# Shaping a nanobody to fit bacterial ferredoxin

A helical threonine stands at the center of this site on bacterial ferredoxin, an iron-sulfur electron carrier. The starting nanobody flanks it with tyrosines and hydrogen-bonds to its backbone. All structures and binding effects described here are computed, and none has been tested by experiment.

Target sequence: MIVHYGYLDASGEYFITVDDSKCSVCEEKGCIKACPKSILVERENDYGEKVMVVKDEIRKMLKYVCSECKPSVNRLPLPCVTACPYDAITHSW

Starting nanobody: QVQLVESGGGSVQAGGSLRLSCAASGNTSSIHNYGWFRQAPGKEREGVAALLLYVDIAYYADSVKGRFTVSLDNAKNTVYLQMNSLKPEDTALYYCAASRSLYGSYYRNPEKYDYWGQGTQVTVSA

Folding the sequences together gives this model.
Amino acid sequence: MIVHYGYLDASGEYFITVDDSKCSVCEEKGCIKACPKSILVERENDYGEKVMVVKDEIRKMLKYVCSECKPSVNRLPLPCVTACPYDAITHSW
Amino acid sequence: QVQLVESGGGSVQAGGSLRLSCAASGNTSSIHNYGWFRQAPGKEREGVAALLLYVDIAYYADSVKGRFTVSLDNAKNTVYLQMNSLKPEDTALYYCAASRSLYGSYYRNPEKYDYWGQGTQVTVSA
Repeated sequence: MIVHYGYLDASGEYFITVDDSKCSVCEEKGCIKACPKSILVERENDYGEKVMVVKDEIRKMLKYVCSECKPSVNRLPLPCVTACPYDAITHSW
Repeated sequence: QVQLVESGGGSVQAGGSLRLSCAASGNTSSIHNYGWFRQAPGKEREGVAALLLYVDIAYYADSVKGRFTVSLDNAKNTVYLQMNSLKPEDTALYYCAASRSLYGSYYRNPEKYDYWGQGTQVTVSA
């Protein structure tokens, strides 16, 4: 359903959130190619649906890995979010 | 403002090919998405293809995937729709559309596009 990938620490909340019901209707998953750090992959969830997930080994490093897309000034919309035609992806930060 | 002018429509037998062109003029630097839509008589306008410039990704409707290809010639500010293996079901008025939004989530909803062409007719005979 709704899945949160990431962590909370003293400096903030660092979650990428996927709505599997929206994500599962997408075959292309352009978000995977759109991420400049290649941290997204397609996997099958517990309901047999093919959805985008954050790579396991990256989930505790999102603050740092996503920092290139999240400068403190003049921040542009996120490539992974803009690439998704179903509005399935959000970030907590 | 942006103006869009389609061309390249026509009549073709099933199995044939056509290439549609959409020439964009005006403030084209503000455009981040191009879309191709089509409308057959008595049917709702449907999204056919989209080119998301910010992330350089193309999306296609299932009915045209593998047969149609969208592309952009930046030097000419012209978007193309290459249509191969045409079927009678592809018969429609084809529209080029452009959006200033960076978000691709709007590519299937015609109300989310800022600029529209007048359309070019494609007719595919059996």

Numbering runs sequentially along each chain rather than following an antibody scheme. The threonine, target Thr82, shares its helix with Pro79, Val81 and Ala83, between loops bearing Leu76 and Pro77 on one side and Cys84 through Asp87 on the other. Target Glu28, Gly30, Lys33 and Ala34 complete the site, which the nanobody covers mainly with its CDR2 and CDR3 loops.

## 1. Leu52Phe, Tyr59Arg, Ser105Arg

This mutant scores far below the starting design. Originally, CDR2's Leu52 rests on target Ala83, while binder Tyr59 and Ser105 both touch target Pro85. The mutant cannot be placed reliably, so its contacts are unknown, but charged arginines may be poor partners for a nonpolar proline ring.

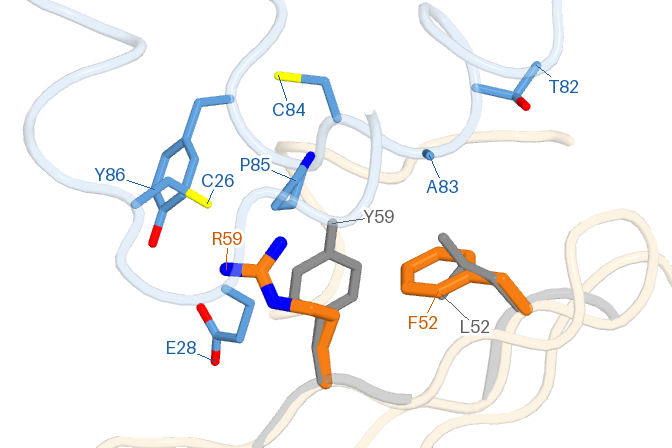
Tyr59Arg and Leu52Phe are overlaid on the earlier pose near target Glu28, Ala83 and Pro85, with old side chains gray, new ones orange and target residues blue. Throughout, dashed lines are the polar contacts of just the one model drawn; the text follows the consensus of the predictions, so the two can differ.

## 2. Leu52Gly, Tyr54Gly, Leu102Tyr

These substitutions are predicted to weaken binding greatly. In the starting design, CDR2's Tyr54 lies against target Leu76 and Thr82 and hydrogen-bonds to the backbone of Pro77, a residue that CDR3's Leu102 also touches. No dependable complex emerges, perhaps because the glycines strip away surface and loosen CDR2.

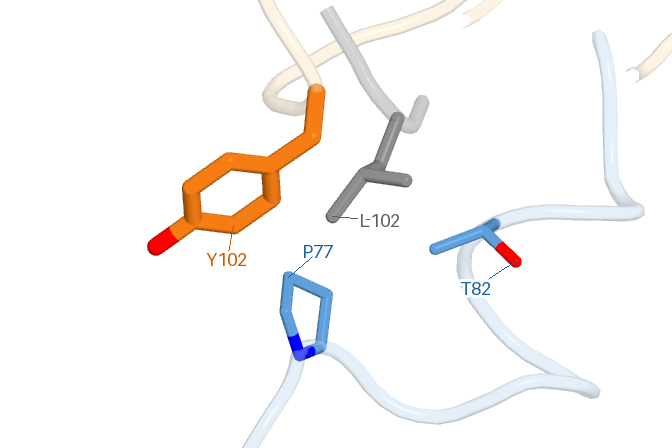
Leu102Tyr is overlaid on the earlier pose beside target Pro77 and Thr82.

## 3. Tyr103Asp, Arg108Asp

Predicted affinity is much lower with this CDR3 pair. Binder Tyr103 normally covers target Pro77, Val81 and Thr82, whereas binder Arg108 only grazes target Tyr86. The new arrangement is uncertain, but aspartate is short and costly to remove from water, so it probably suits that largely nonpolar patch poorly.

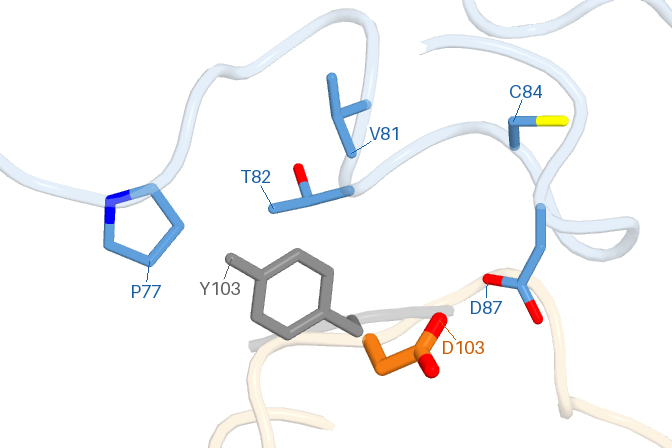
Tyr103Asp is set on the earlier pose near target Pro77, Val81 and Thr82.

## 4. Leu52Ala, Tyr54Val, Ser105Lys

By the score, this mutant is far inferior to the start, and the modeling finds no convincing fit. The shortened CDR2 side chains may fall short of target Ala83 and Leu76, and valine has no polar group to offer the target's Pro77 backbone. Lysine also brings a charge to where serine met target Pro85.

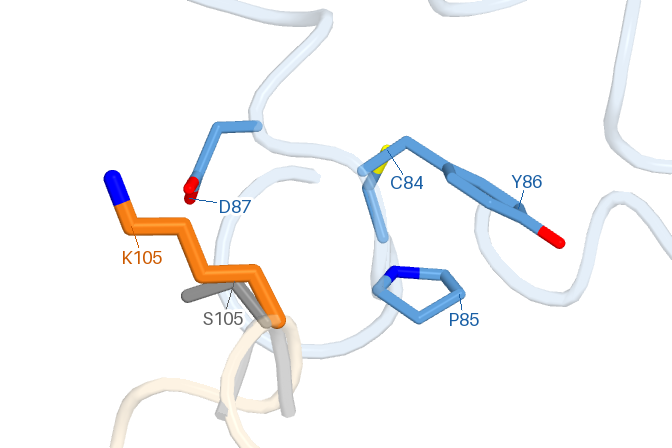
Ser105Lys is superimposed on the earlier pose by target Pro85 and Asp87.

## 5. Tyr54Thr, Arg100Asn, Leu102Tyr

The combination is predicted to diminish binding sharply. Binder Arg100 has no lasting target contact to lose, while binder Tyr54 and Leu102 both engage target Pro77. Threonine keeps a hydroxyl but may hold it too far from that proline's backbone, although the mutant's placement is too doubtful to tell.

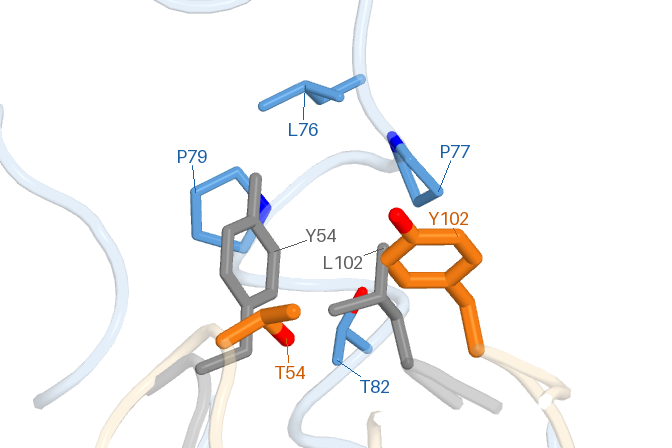
Leu102Tyr and Tyr54Thr appear with target Leu76, Pro77 and Thr82.

## 6. Tyr54Val, Tyr103Arg, Ser105Leu

This set scores far below the start and yields no trustworthy pose. It removes the binder tyrosines flanking target Thr82 and enlarges the serine beside target Pro85. Losing broad rings around the helix is a plausible cost, but no single substitution can be blamed.

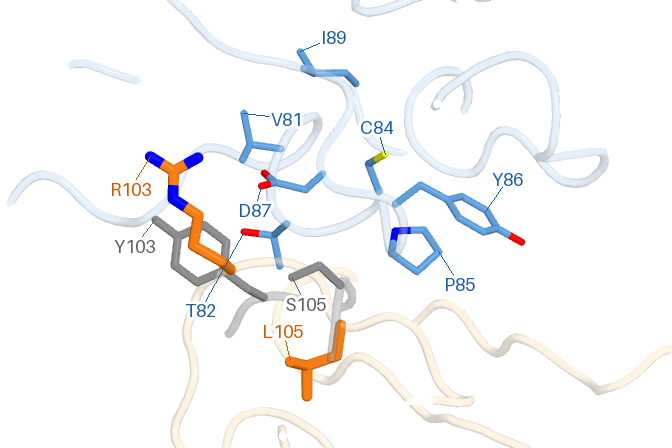
Tyr103Arg and Ser105Leu are drawn near target Val81, Thr82 and Pro85.

## 7. Tyr103Leu, Gly104Ile, Ser105Asp

Changing these CDR3 neighbors gives much lower predicted affinity. Binder Gly104 originally forms a backbone-to-backbone hydrogen bond with target Thr82, and branched isoleucine may hinder so close an approach. The new aspartate could also repel target Asp87, though no reliable structure is available to check either idea.

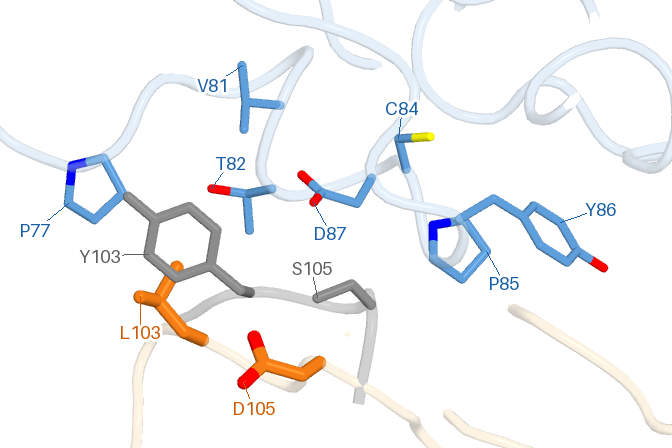
Tyr103Leu and Ser105Asp are shown with target Val81, Thr82, Pro85 and Asp87.

## 8. Tyr54Arg, Ala58Thr, Leu102Tyr

These substitutions are predicted to strengthen binding, and all pass into the best design so far. Binder Arg54 gives up tyrosine's contact with target Thr82 but still touches Leu76 and hydrogen-bonds to the Pro77 backbone. Binder Tyr102 spans target Leu76 and Pro77, where leucine reached only the proline. Position 58 in CDR2 makes no consistent contact before or after.

Arginine, like tyrosine, carries a hydrogen-bond donor far from its backbone, which may explain why it fits. Leu102Tyr also occurs in mutants 2 and 5, so any benefit it brings seems to depend on the accompanying substitutions.

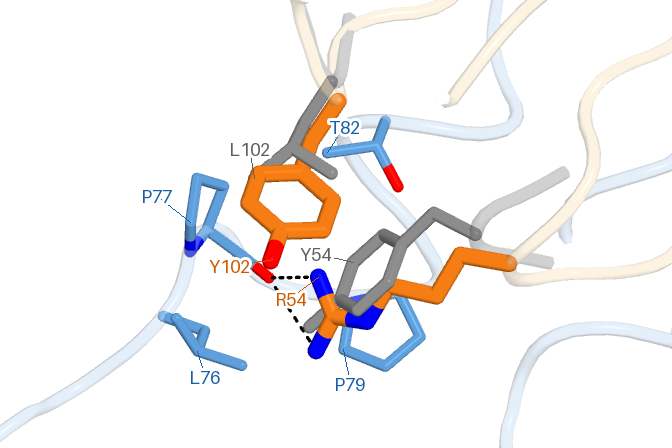
Tyr54Arg and Leu102Tyr appear beside target Leu76, Pro77, Pro79 and Thr82.

## 9. Tyr59Gly, Gly104Asn, Tyr106Ile

The mutant scores far below the best design so far. In that design, binder Tyr59 touches target Glu28 and Pro85 and hydrogen-bonds to the Gly30 and Ala83 backbones, while binder Tyr106 meets target Pro85 and Tyr86. The new contacts are unresolved; uncovering the proline and crowding binder position 104 could both contribute.

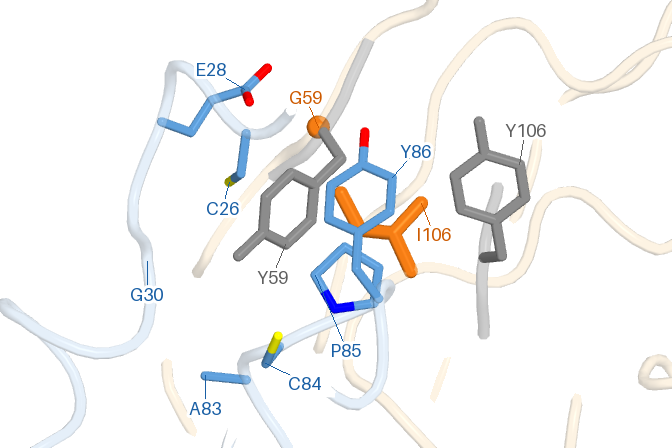
Tyr59Gly and Tyr106Ile are overlaid on the earlier pose near target Glu28, Pro85 and Tyr86.

## 10. Ile57Leu, Tyr59Phe, Tyr107Phe

This trio is predicted to boost binding greatly and is carried forward. In CDR2, Leu57 keeps isoleucine's contact with target Gly30 and trades Lys33 for Ala83. Binder Phe59 stays on target Pro85 but loses the Glu28 contact and tyrosine's hydrogen bonds, so those bonds appear dispensable. Neither ring at binder position 107 engages the target steadily.

Elsewhere, binder Tyr102 gains target Thr82 and binder Arg108 settles against target Tyr86, while binder Leu52 and Val55 leave target Ala83. A better nonpolar fit around the helix may explain the gain, but the substitutions share the credit.

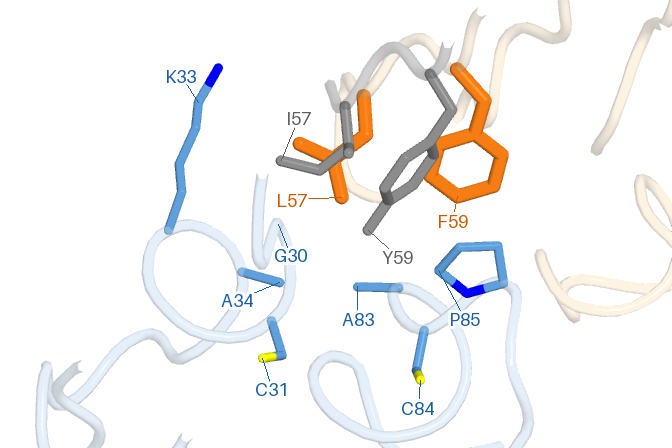
Tyr59Phe and Ile57Leu are drawn with target Gly30, Lys33, Ala83 and Pro85.

## 11. Tyr102Gly, Ser105Trp, Arg108Met

Predicted affinity is far lower than for mutant 10, and the binding geometry is left unsettled. Glycine removes the ring covering target Leu76, Pro77 and Thr82, a likely penalty. The other substitutions alter the partners of target Pro85 and Tyr86, and their effects cannot be separated from it.

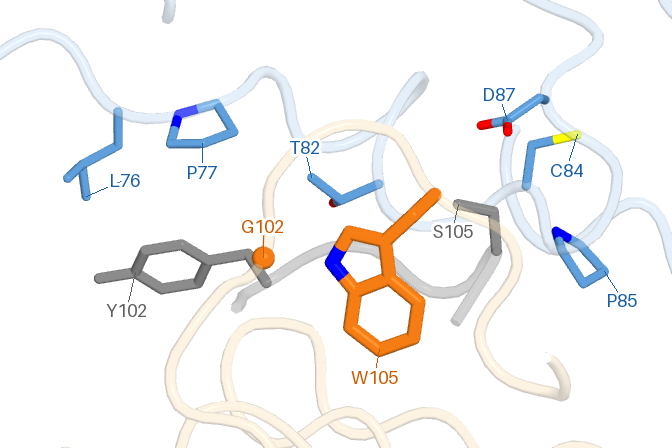
Ser105Trp and Tyr102Gly are set on the earlier pose near target Leu76, Pro77 and Pro85.

## 12. Ser105Tyr, Tyr106Leu

This mutant is superior by the score and becomes the best design so far. Where serine touched target Pro85, binder Tyr105 lies against target Asp87 and forms a backbone-to-backbone hydrogen bond with Cys84. Because that bond uses main-chain atoms, the ring may help indirectly by positioning CDR3. Binder Tyr106 has no persistent contact by this stage, nor does its replacement, though leucine could still influence the loop's shape.

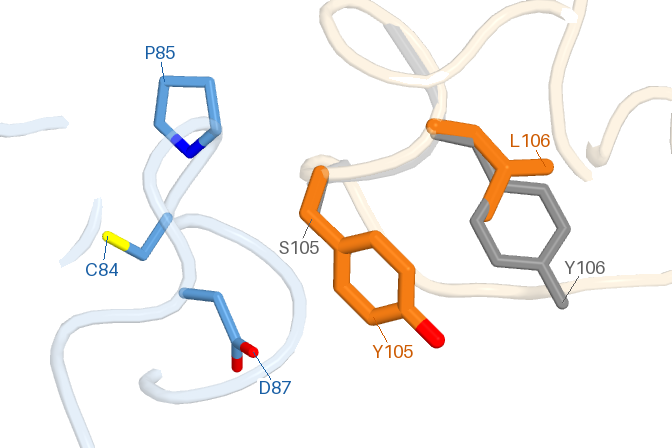
Ser105Tyr and Tyr106Leu are shown with target Cys84, Pro85 and Asp87.

## 13. Leu57Tyr, Tyr103Phe, Tyr105Gln

Together these are predicted to weaken binding severely, and no credible pose results. Tyrosine may be too bulky for leucine's place against target Gly30 and Ala83. The binder also loses the Tyr103 hydroxyl and the ring beside target Asp87, so the cause remains open.

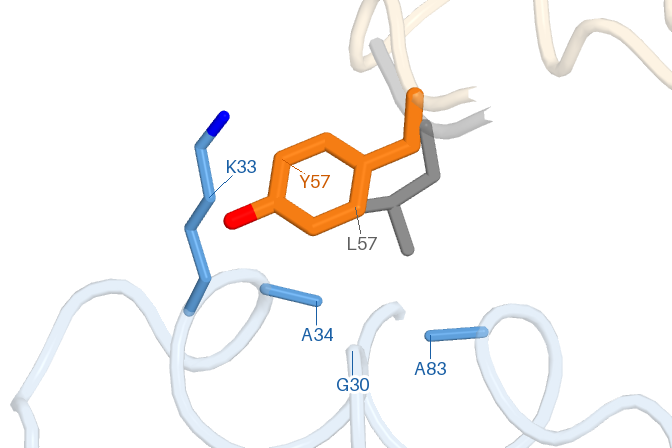
Leu57Tyr is superimposed on the earlier pose among target Gly30, Lys33, Ala34 and Ala83.

## 14. Val55Leu, Gly104Thr

The pair scores far below the best design so far. In CDR2, Leu55 retains valine's contact with target Pro79 but loses Ala34. Binder Thr104 keeps the main-chain bond to target Thr82 and adds a hydrogen bond to the same backbone, while binder Tyr105 picks up target Pro85. These contacts do not explain so large a drop; strain from replacing glycine is one possibility.

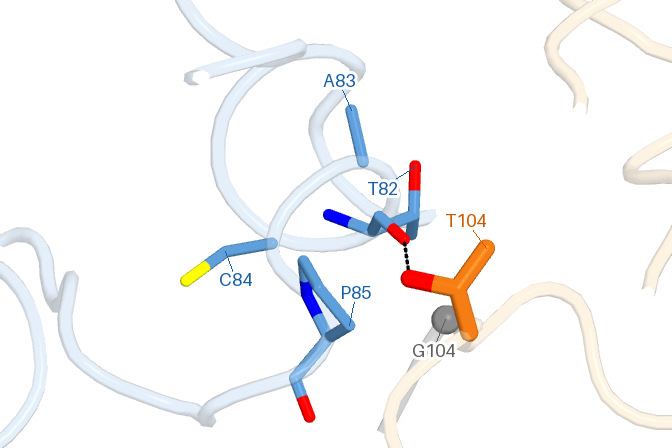
Gly104Thr appears beside target Thr82, Ala83, Cys84 and Pro85.

## 15. Arg54Lys, Leu57Gly

This mutant is greatly inferior by the score and cannot be positioned with confidence. Lysine preserves the charge but may not reproduce arginine's hydrogen bond to target Pro77. Glycine, meanwhile, deletes the side chain bridging target Gly30 and Ala83, which could matter just as much.

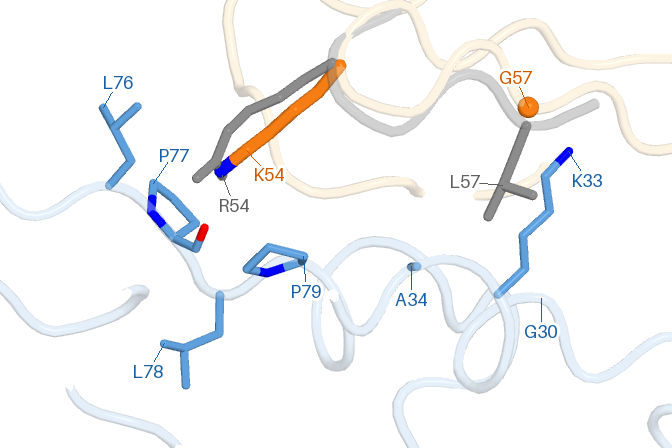
Arg54Lys and Leu57Gly are overlaid on the earlier pose near target Gly30, Leu76 and Pro77.

## 16. Arg54Ile, Tyr102His, Tyr103Ile

These substitutions are predicted to diminish binding steeply. The original side chains jointly cover target Leu76, Pro77, Val81 and Thr82. Their smaller replacements probably cover less, and binder Ile54 has no side-chain donor, but the modeled complex is too uncertain to confirm this.

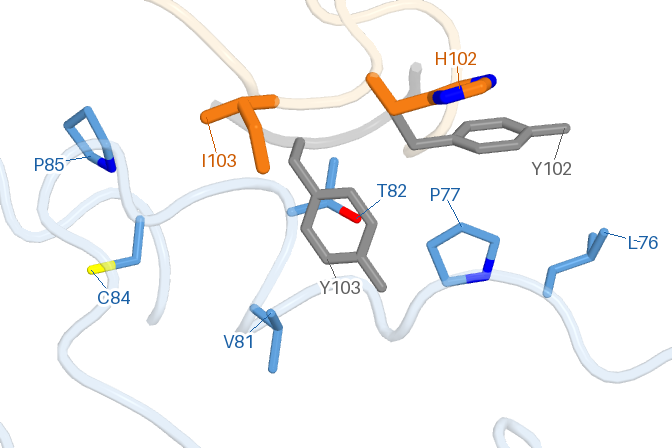
Tyr102His and Tyr103Ile are drawn with target Leu76, Pro77, Val81 and Thr82.

## The final design and what the predictions favor

Mutant 12 is the best overall and scores far above the start. It carries Tyr54Arg, Ile57Leu, Ala58Thr, Tyr59Phe, Leu102Tyr, Ser105Tyr, Tyr106Leu and Tyr107Phe.

Final nanobody: QVQLVESGGGSVQAGGSLRLSCAASGNTSSIHNYGWFRQAPGKEREGVAALLLRVDLTFYADSVKGRFTVSLDNAKNTVYLQMNSLKPEDTALYYCAASRSYYGYLFRNPEKYDYWGQGTQVTVSA

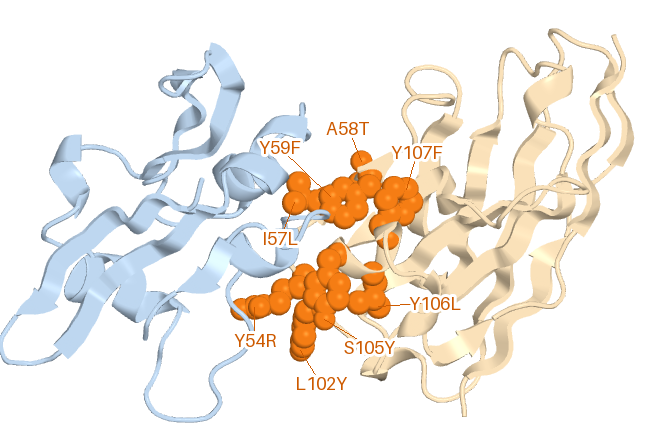
The whole final complex shows the target in pale blue and the binder in pale orange, with side chains that differ from the start as orange spheres.

In CDR2, the predictions favor a long hydrogen-bond donor such as Arg54 for the target's Pro77 backbone. They pair it with nonpolar side chains: Val55 on target Ala34 and Pro79, Leu57 on target Gly30 and Ala83, and Phe59 on target Pro85. Framework Lys65, never varied, supplies a salt bridge to target Glu28.

In CDR3, they favor Tyr102 and Tyr103 over target Pro77 and Thr82, followed by Gly104 and Tyr105, whose backbones pair with target Thr82 and Cys84. Binder Arg108 rests on target Tyr86.

Because every mutant combines substitutions, the warnings are inferences. The predictions argue against short side chains at binder position 54, glycine at 57, 59 or 102, a bulky ring at 57, charge at 59 or 105, and replacing Tyr103 or Gly104.